# Design review: an antibody Fv against methyltransferase type 11

The target is methyltransferase type 11 from Bacteroidota.

Target sequence (residues cited without a prefix): MVRVFKTNITDTNLADEFIDSIHLNFSNYIANFDLEDCDNILRIESFNNEICRDSIINLLAEKGFYAEELPD

Starting Fv (heavy chain H: and light chain L:, each numbered sequentially): VH: QVQLLESGGKLVKPGGSLRLSCAASGFTPKHSIEIWIRQAPGKGLEWISYIILPANMIIYADSLMGRFTISRDNAKNSLYLQMNSLRTEDTAVYYCARGSGPPGRIFYYHIGFSHWGQGTLVTVSS VL: DIVMTQSPLSLPVTPGEPASISCRSSQSLPSRKRRQFLEWYLQKPGQSPQLLIYLVSKRASGVPDRFSGSGSGTDFTLKISRVEAEDAGVYYCMQSDSFLLTFGGGTKVEIK

The predicted pose of the binder on its target:
């Protein structure tokens, strides 16, 4: 299962830190960012076809950043 | 300069066990994927298992039915493949490979295996 | 699993002529504002595989600009604009859009 988020993350070091945080908190999620995309894309893939959208949004919000799942 | 060197390939009898090593030298990116890939004589590429660093997430190809185990020794910067209950169809050259760190502003930790070892030959025969 | 089907299986090419290799996935790789994780590797005779193309169309470091990748959805293509003798070998596509990676069966490029 894959979910894709628009974010306001523009800093490469911060994106790296968020990837580490996601992998630490969710052992079955593979995370990446594409900061070349104008929407600063965060992509989450799950091994078990379950992705908690709100947990990802809240994780960014705790650091003062925003994520919004992109429509299909 | 990143260099990967596999070792441990040899002739073993069916039912035997063997441990392969992959020693990495040079810089190791904080975020990377390290993978074992094999190639039977005259055949294509078949991935075995990979590990995503630094989180140590491990994925196995289903075809191996739990006979192979990947592990890593961070102090030695070495990747291992423990192979048990070997069969003649496991005869292959075994490669280790590493994905590049993220290019520019794209942070995807398995976007191409840019570094490969030279391979080590495992022969399973009576 | 996502099956990657390559064609042709064998491709004899005259030096200086173009070559085109096809890779088709059994299910669509996403395209809308997401990267497609499709790669091309070359294995020259007696050598380890080497990365040529990643993210469908980005050339790896040191890869000549005569190599280009394209495609989306289910259909992907590697093109060589002017084949050289050193381009001989087996070409593999691979998808990493899923955590369960899959390689194509390979296309052997032979110099006539």
């Amino acid at each position: 299962m894959v979910r894709v988020f628009k974010t306001n993350i523009t800093d490469t070091n911060l994106a790296d830190e968020f990837i580490d945080s996601i992998h630490l908190n969710f052992s079955n999620y593979i995370a990446n960012f594409d900061l070349e995309d104008c929407d600063n894309i965060l992509r989450i893939e799950s091994f078990n076809n379950e992705i908690c959208r709100d947990s990802i949004i809240n994780l960014l919000a705790e650091k003062g950043f925003y994520a919004e799942e992109l429509p299909d | 300069q990143v260099q990967l060197l596999e070792s441990g390939g040899k002739l073993v009898k069916p039912g035997g066990s063997l441990r392969l090593s992959c020693a990495a030298s040079g810089f190791t990116p904080k975020h990377s994927i390290e993978i074992w890939i094999r190639q039977a004589p005259g055949k294509g590429l078949e991935w075995i298992s990979y590990i995503i660093l630094p989180a140590n997430m491990i994925i196995y190809a289903d075809s191996l039915m739990g006979r192979f185990t990947i592990s890593r020794d961070n102090a030695k910067n070495s990747l291992y493949l423990q192979m048990n209950s070997l069969r003649t169809e496991d005869t292959a050259v075994y490669y280790c490979a590493r994905g590049s760190g993220p290019p520019g502003r794209i942070f995807y930790y398995h976007i191409g295996f840019s570094h490969w070892g030279q391979g080590t030959l495992v022969t399973v025969s009576s | 699993d996502i099956v990657m089907t390559q064609s042709p299986l064998s491709l004899p090419v005259t030096p200086g002529e173009p070559a085109s290799i096809s890779c088709r996935s059994s299910q669509s790789l996403p395209s809308r504002k997401r990267r497609q994780f499709l790669e091309w590797y070359l294995q020259k005779p007696g050598q380890s595989p080497q990365l040529l193309i990643y993210l469908v169309s980005k050339r790896a470091s040191g890869v000549p600009d005569r190599f280009s990748g394209s495609g989306s959805g289910t259909d992907f293509t590697l093109k060589i604009s002017r084949v050289e003798a050193e381009d001989a070998g087996v070409y593999y596509c691979m998808q990493s859009d899923s955590f369960l990676l899959t390689f194509g069966g390979g296309t052997k490029v032979e110099i006539k």

All structures and binding outcomes here are computed predictions, not measurements.

## Design 1

The edits are P to S at position H:54, Y to N at H:109 and R to K at L:32. Beforehand, H:P54 grazes D20, H:Y109 rests against I19 and L:R32 lies against D72.

The design outperforms the starting Fv in silico, and its edits carry forward. H:S54 hydrogen-bonds to H23, and H:N109 contacts I30. L:K32 meets V4, bonds to the V2 backbone and forms a salt bridge with D72. The added polar pairing plausibly helps, though no single edit can be credited.

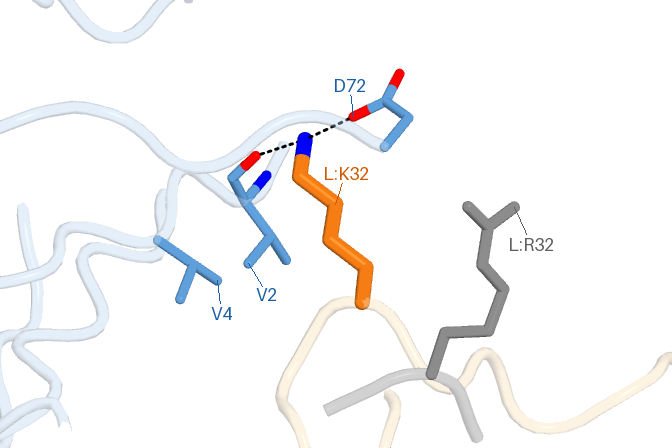
R to K at L:32 near V2, V4 and D72, with the old binder overlaid on the new pose (old side chain gray, new orange, target residues blue). The close-ups each come from a single predicted structure, whose polar contacts are dashed; some don't hold up in repeat predictions, and the text doesn't count them.

## Design 2

This design changes K to P at position H:30, Y to E at H:108 and F to Y at L:99. H:K30 pairs with D16 and D20, H:Y108 touches I19, and L:F99 covers I30, E45, S46 and F47.

It ranks lower than the best design so far and is set aside. L:Y99 keeps most of the packing, but proline loses the salt bridges and H:E108 brings a negative charge near D16. Poorer charge matching with this acidic helix is the likely cost.

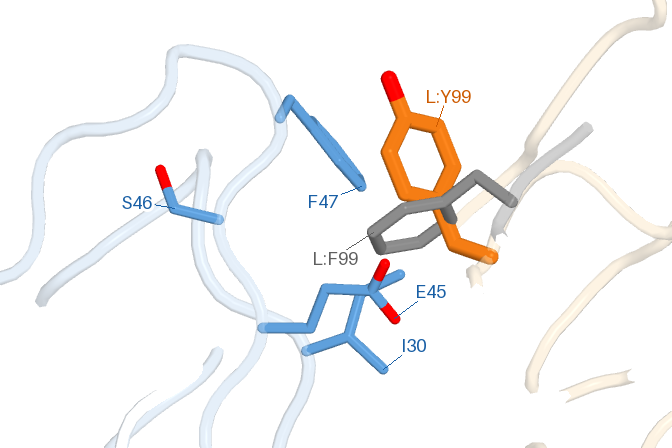
F to Y at L:99, with target residues I30, E45, S46 and F47.

## Design 3

Here the edits are R to F at position H:105, R to H at L:34 and F to E at L:37. H:R105 pairs with E36, L:R34 pairs with D37 and D39 beside I41, and L:F37 brushes R43.

The modelled interaction gets much weaker, so design 1 stays. H:F105 lies against E36, L:H34 meets R43, and L:E37 forms a salt bridge with R43. That bridge apparently cannot make up for removing arginines from the target's acidic loop.

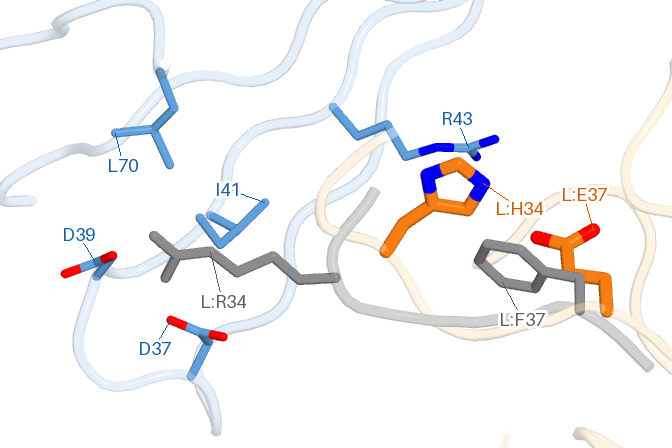
R to H at L:34 and F to E at L:37, with target residues D37, D39, I41, R43 and L70.

## Design 4

A to V at position H:55 comes with I to F at H:106 and R to P at L:35. H:A55 sits against H23, H:I106 touches T12 and A15, and L:R35 pairs with D34 and E36.

The combination is computed to be highly unfavorable and is dropped. No reliable binding arrangement emerges, so contacts cannot explain the result. Crowding by the larger side chains, lost charge and a proline-distorted CDR-L1 are all possible.

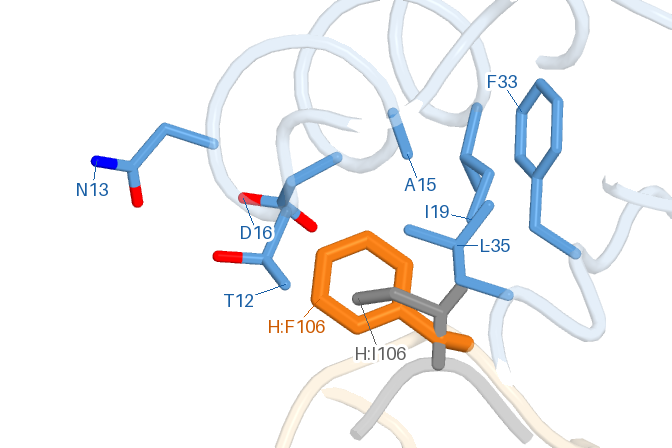
I to F at H:106, with target residues including T12, A15, I19, F33 and L35.

## Design 5

The edits are F to D at position H:107, K to Y at L:32 and F to L at L:99. H:F107 rests on D34, L:K32 engages V2, V4 and D72, and L:F99 covers I30 and E45 through F47.

This design underperforms design 1 in silico by a wide margin. H:D107 faces the like-charged D34, L:Y32 touches V2 and V4 without bridging to D72, and L:L99 no longer reaches S46. Repulsion and lost charge pairing probably contribute.

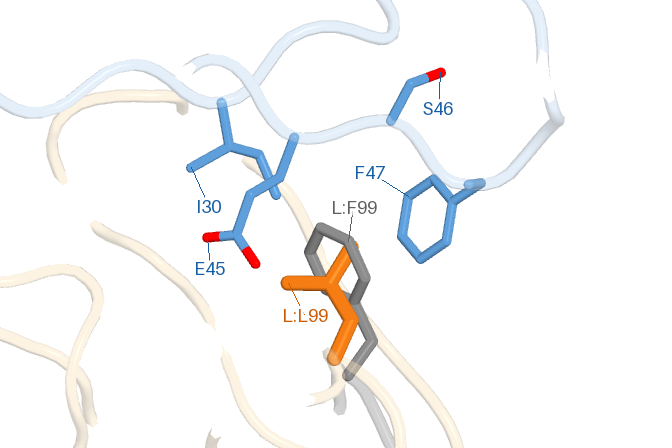
F to L at L:99, with target residues I30, E45, S46 and F47.

## Design 6

CDR-L1 takes K to N at position L:33, R to V at L:34 and R to W at L:35. L:K33 pairs with E45, L:R34 with D37 and D39, and L:R35 with D34 and E36.

These edits are expected to reduce affinity and are not kept. L:W35 settles against V4, I41 and R43, but L:N33 only skims the target and L:V34 has no lasting contact. Added packing seems a poor exchange for positive charge here.

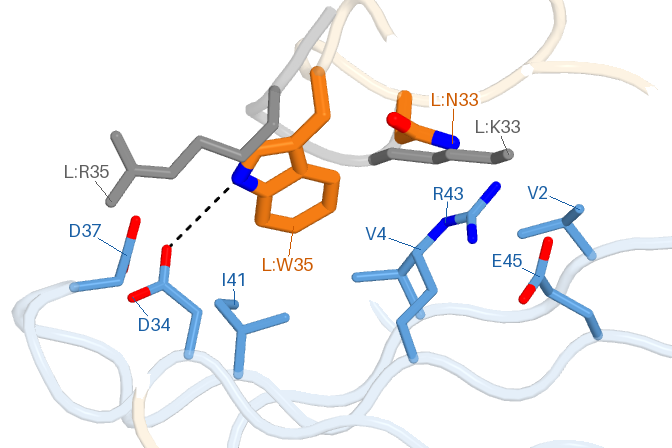
R to W at L:35 and K to N at L:33, with target residues including V4, D34, I41, R43 and E45.

## Design 7

This design changes H to R at position H:31, P to K at H:102 and K to R at L:58. H:H31 hydrogen-bonds to D16 and touches I19, H:P102 makes no consistent contact, and L:K58 just reaches E36.

It ranks higher than design 1 and becomes the best design so far. H:R31 forms salt bridges with D16 and D20, bonds to the D16 backbone and still touches I19. L:R58 pairs with E36, while H:K102 finds no steady partner. Arginine's broad, charged tip suits carboxylates, which may explain the gain. Nearby, H:N109 also gains hydrogen bonds to N32 and E45.

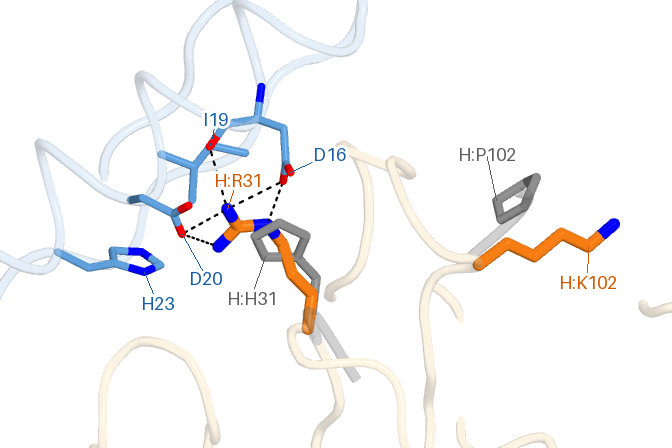
H to R at H:31 and P to K at H:102, with target residues D16, I19, D20 and H23.

## Design 8

The edits are S to R at position H:54, N to Y at H:109 and H to Y at H:110. The old residues all make hydrogen bonds: H:S54 to H23, H:N109 to N32 and E45, and H:H110 to E45.

The modelled interaction gets weaker, so design 7 stays. H:R54 engages D16, I19 and D20, but H:R31 loses its hold on I19 and D20, suggesting that the arginines compete. H:Y109 lies against H23, I30 and N32, and H:Y110 has no stable contact. Losing the bonds to E45 may add to the cost.

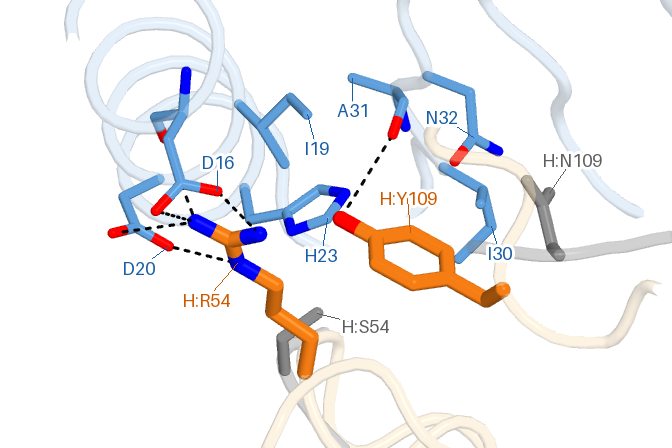
N to Y at H:109 and S to R at H:54, with target residues including D16, D20, H23, I30 and N32.

## Design 9

R to K at position H:31 joins K to R at L:32 and R to K at L:35. H:R31 holds D16, I19 and D20, L:K32 now only grazes V2 and V4, and L:R35 pairs with D34 near the like-charged R43.

The set is computed to be unfavorable relative to design 7. The new lysines keep the salt bridges, and L:R32 brushes V4 and D72. However, H:K31 lacks the bond to the D16 backbone, and H:I106 leaves T12, A15 and D16. Side-chain shape appears to matter along with charge.

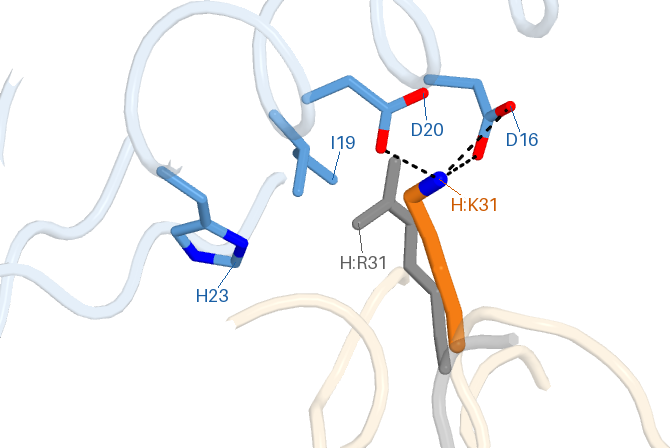
R to K at H:31, with target residues D16, I19, D20 and H23.

## Design 10

Here the edits are R to H at position H:31, H to R at H:110 and K to R at L:32. H:R31 bridges D16 and D20, H:H110 bonds to E45, and L:K32 skims V2 and V4.

The result ranks lower than the best design so far. L:R32 pairs with D72 and H:R110 with E45, although H:R110 also approaches the positive R43. H:H31 hydrogen-bonds to D16 without arginine's salt bridges. That loss and the repulsion likely outweigh the new pairs.

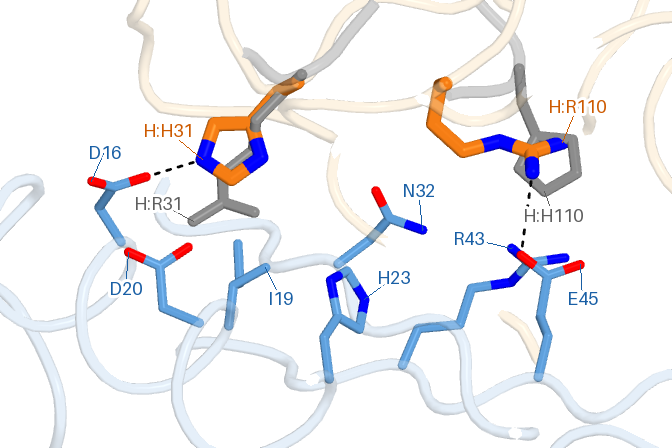
R to H at H:31 and H to R at H:110, with target residues including D16, D20, R43 and E45.

## Design 11

This design changes F to L at position H:107, F to Y at L:37 and L to Y at L:100. H:F107 lies over N32 and D34, L:F37 against R43 and L:L100 against F47.

It underperforms design 7 in silico. L:Y37 hydrogen-bonds to R43, and L:Y100 stays on F47. H:L107 occupies the patch formed by T12, A15, D16, I19 and F33, while H:I106 moves off toward E36. Leucine seems to displace existing packing more than add to it.

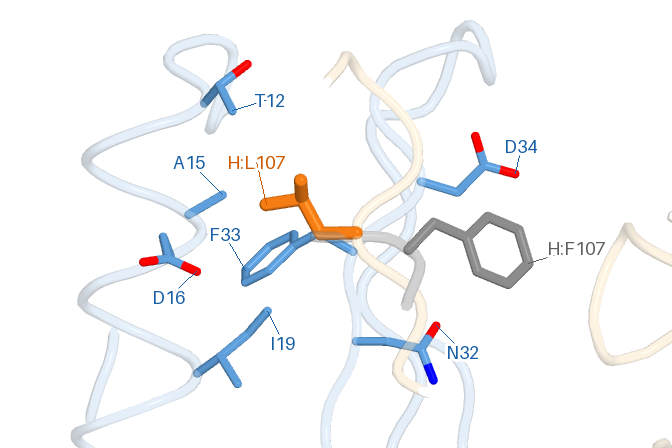
F to L at H:107, with target residues including T12, A15, I19, N32, F33 and D34.

## Design 12

The edits are G to Q at position H:104, Y to G at H:108 and F to Y at L:37. H:G104 grazes T12, and L:F37 rests on R43. H:Y108 contacts I19, A31 and N32 and hydrogen-bonds to H23 and the A31 backbone.

Together they are expected to reduce affinity, and none is kept. L:Y37 again bonds to R43, but H:Q104 finds no steady partner and H:G108 only brushes N32. Removing the tyrosine's ring and hydroxyl is a plausible cause.

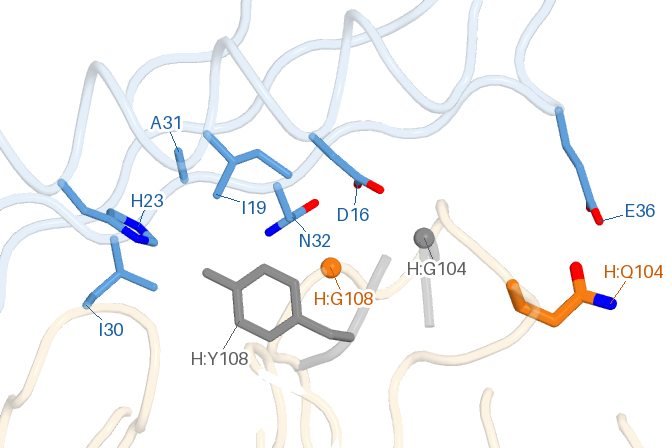
Y to G at H:108 and G to Q at H:104, with target residues including I19, H23, A31 and N32.

## Design 13

Y to N at position H:108 comes with K to M at L:33 and R to K at L:34. H:Y108 spans I19, H23, A31 and N32, L:K33 skims V2, V4 and R43, and L:R34 holds D37, D39 and I41.

The design ranks far lower than design 7. L:M33 lies against V4 and R43, but H:N108 hardly reaches the target and L:K34 makes no lasting contact despite its charge. Losing anchors on both chains probably explains the large drop.

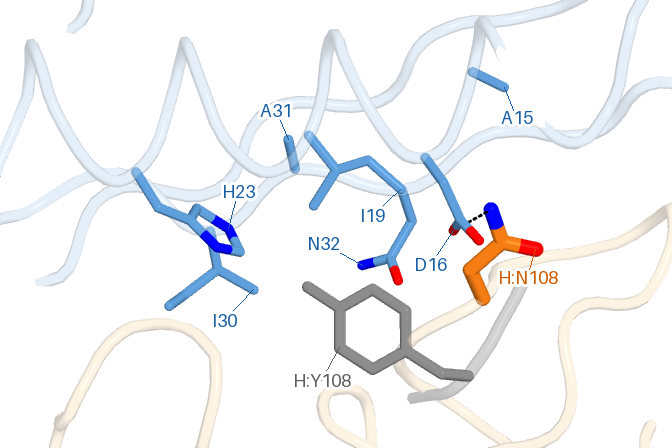
Y to N at H:108, with target residues including D16, I19, H23, A31 and N32.

## Design 14

This design changes R to K at position H:31, I to R at H:52 and R to K at L:58. H:R31 pairs with D16 and D20, H:I52 rests on I30, and L:R58 pairs with E36.

The modelled interaction gets far weaker, and the edits are dropped. H:K31 keeps its salt bridges, but H:R52 and L:K58 make only glancing contact. The Fv shifts, separating H:K30 from D16 and D20 and breaking the bond from H:S54 to H23. A long, charged side chain at the nonpolar I30 contact may drive the shift.

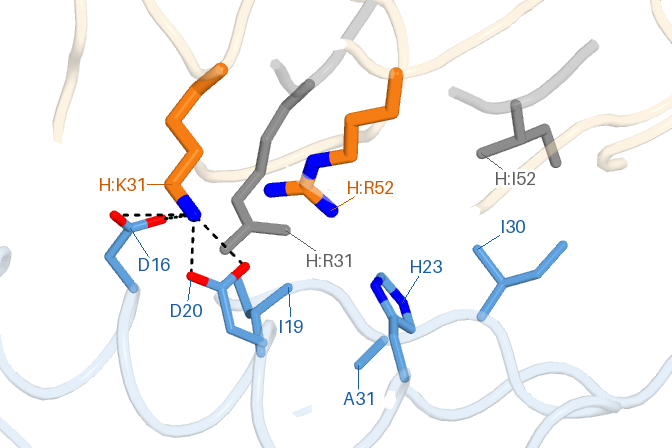
R to K at H:31 and I to R at H:52, with target residues including D16, D20, H23 and I30.

## Design 15

The edits are I to Y at position H:106, F to G at H:107 and F to M at L:99. H:I106 nestles among T12, A15, D16, I19, F33 and L35, with a backbone hydrogen bond to F33. H:F107 covers N32 and D34, and L:F99 covers I30 and E45 through F47.

The design underperforms the best design so far in silico. H:Y106 lies against D34 and bonds to E36, H:G107 grazes F33, and L:M99 retains only I30 and F47. H:Y108 also loses its hydrogen bonds, suggesting that CDR-H3 seats poorly once the nonpolar patch is vacated.

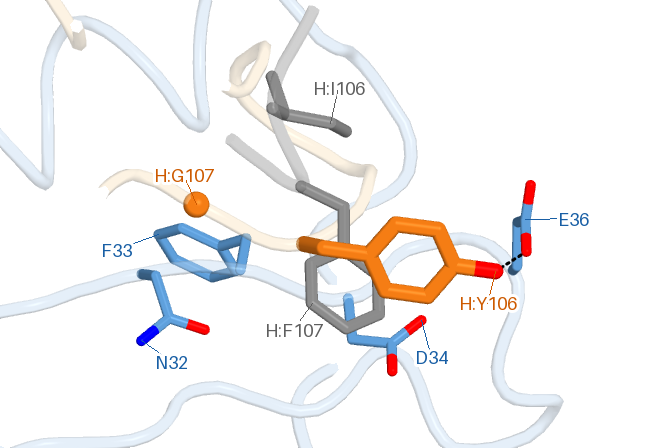
I to Y at H:106 and F to G at H:107 near target residues N32, F33, D34 and E36, with the old binder overlaid on the new pose.

## Overall best and what the predictions favor

Design 7, which includes the edits of design 1, is the overall best. It ranks higher than the starting Fv, and its interface is confidently predicted.

Final sequence: VH: QVQLLESGGKLVKPGGSLRLSCAASGFTPKRSIEIWIRQAPGKGLEWISYIILSANMIIYADSLMGRFTISRDNAKNSLYLQMNSLRTEDTAVYYCARGSGKPGRIFYNHIGFSHWGQGTLVTVSS VL: DIVMTQSPLSLPVTPGEPASISCRSSQSLPSKKRRQFLEWYLQKPGQSPQLLIYLVSRRASGVPDRFSGSGSGTDFTLKISRVEAEDAGVYYCMQSDSFLLTFGGGTKVEIK

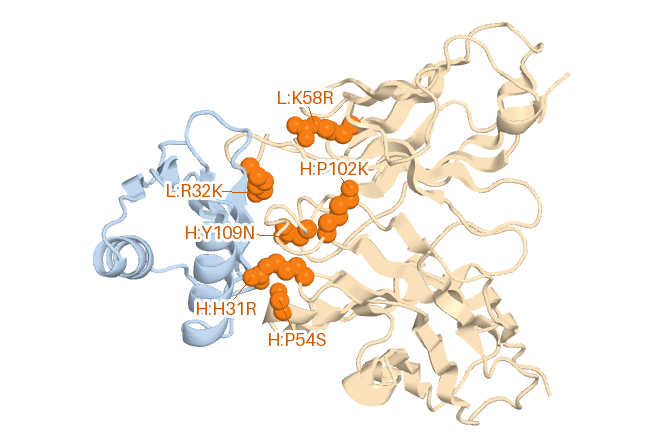
The final complex, with the target pale blue, the binder pale orange and side chains that differ from the start as orange spheres.

Because edits come in groups, preferences at single positions are inferences. The predictions favor positive side chains facing the target's acidic patches: H:K30 and H:R31 at D16 and D20, L:R34 at D37 and D39, L:R35 at D34, and L:R58 at E36. Lysine does not reproduce all of arginine's contacts at H:31, L:34 or L:58.

Between these patches, they favor an aliphatic H:I106 against A15, I19, F33 and L35, followed by aromatic H:F107 and H:Y108. Nonpolar H:I52, H:M57, H:I59, L:F99 and L:L100 cover I30 and F47. Compact hydrogen-bonding side chains suit H:54 at H23, and H:109 and H:110 around N32 and E45.

The predictions argue against acidic residues near D16 or D34, stripping positive charge from CDR-L1, shrinking H:Y108, placing arginine at H:52 or an aromatic ring at H:106, and adding contacts that merely displace a neighbor's.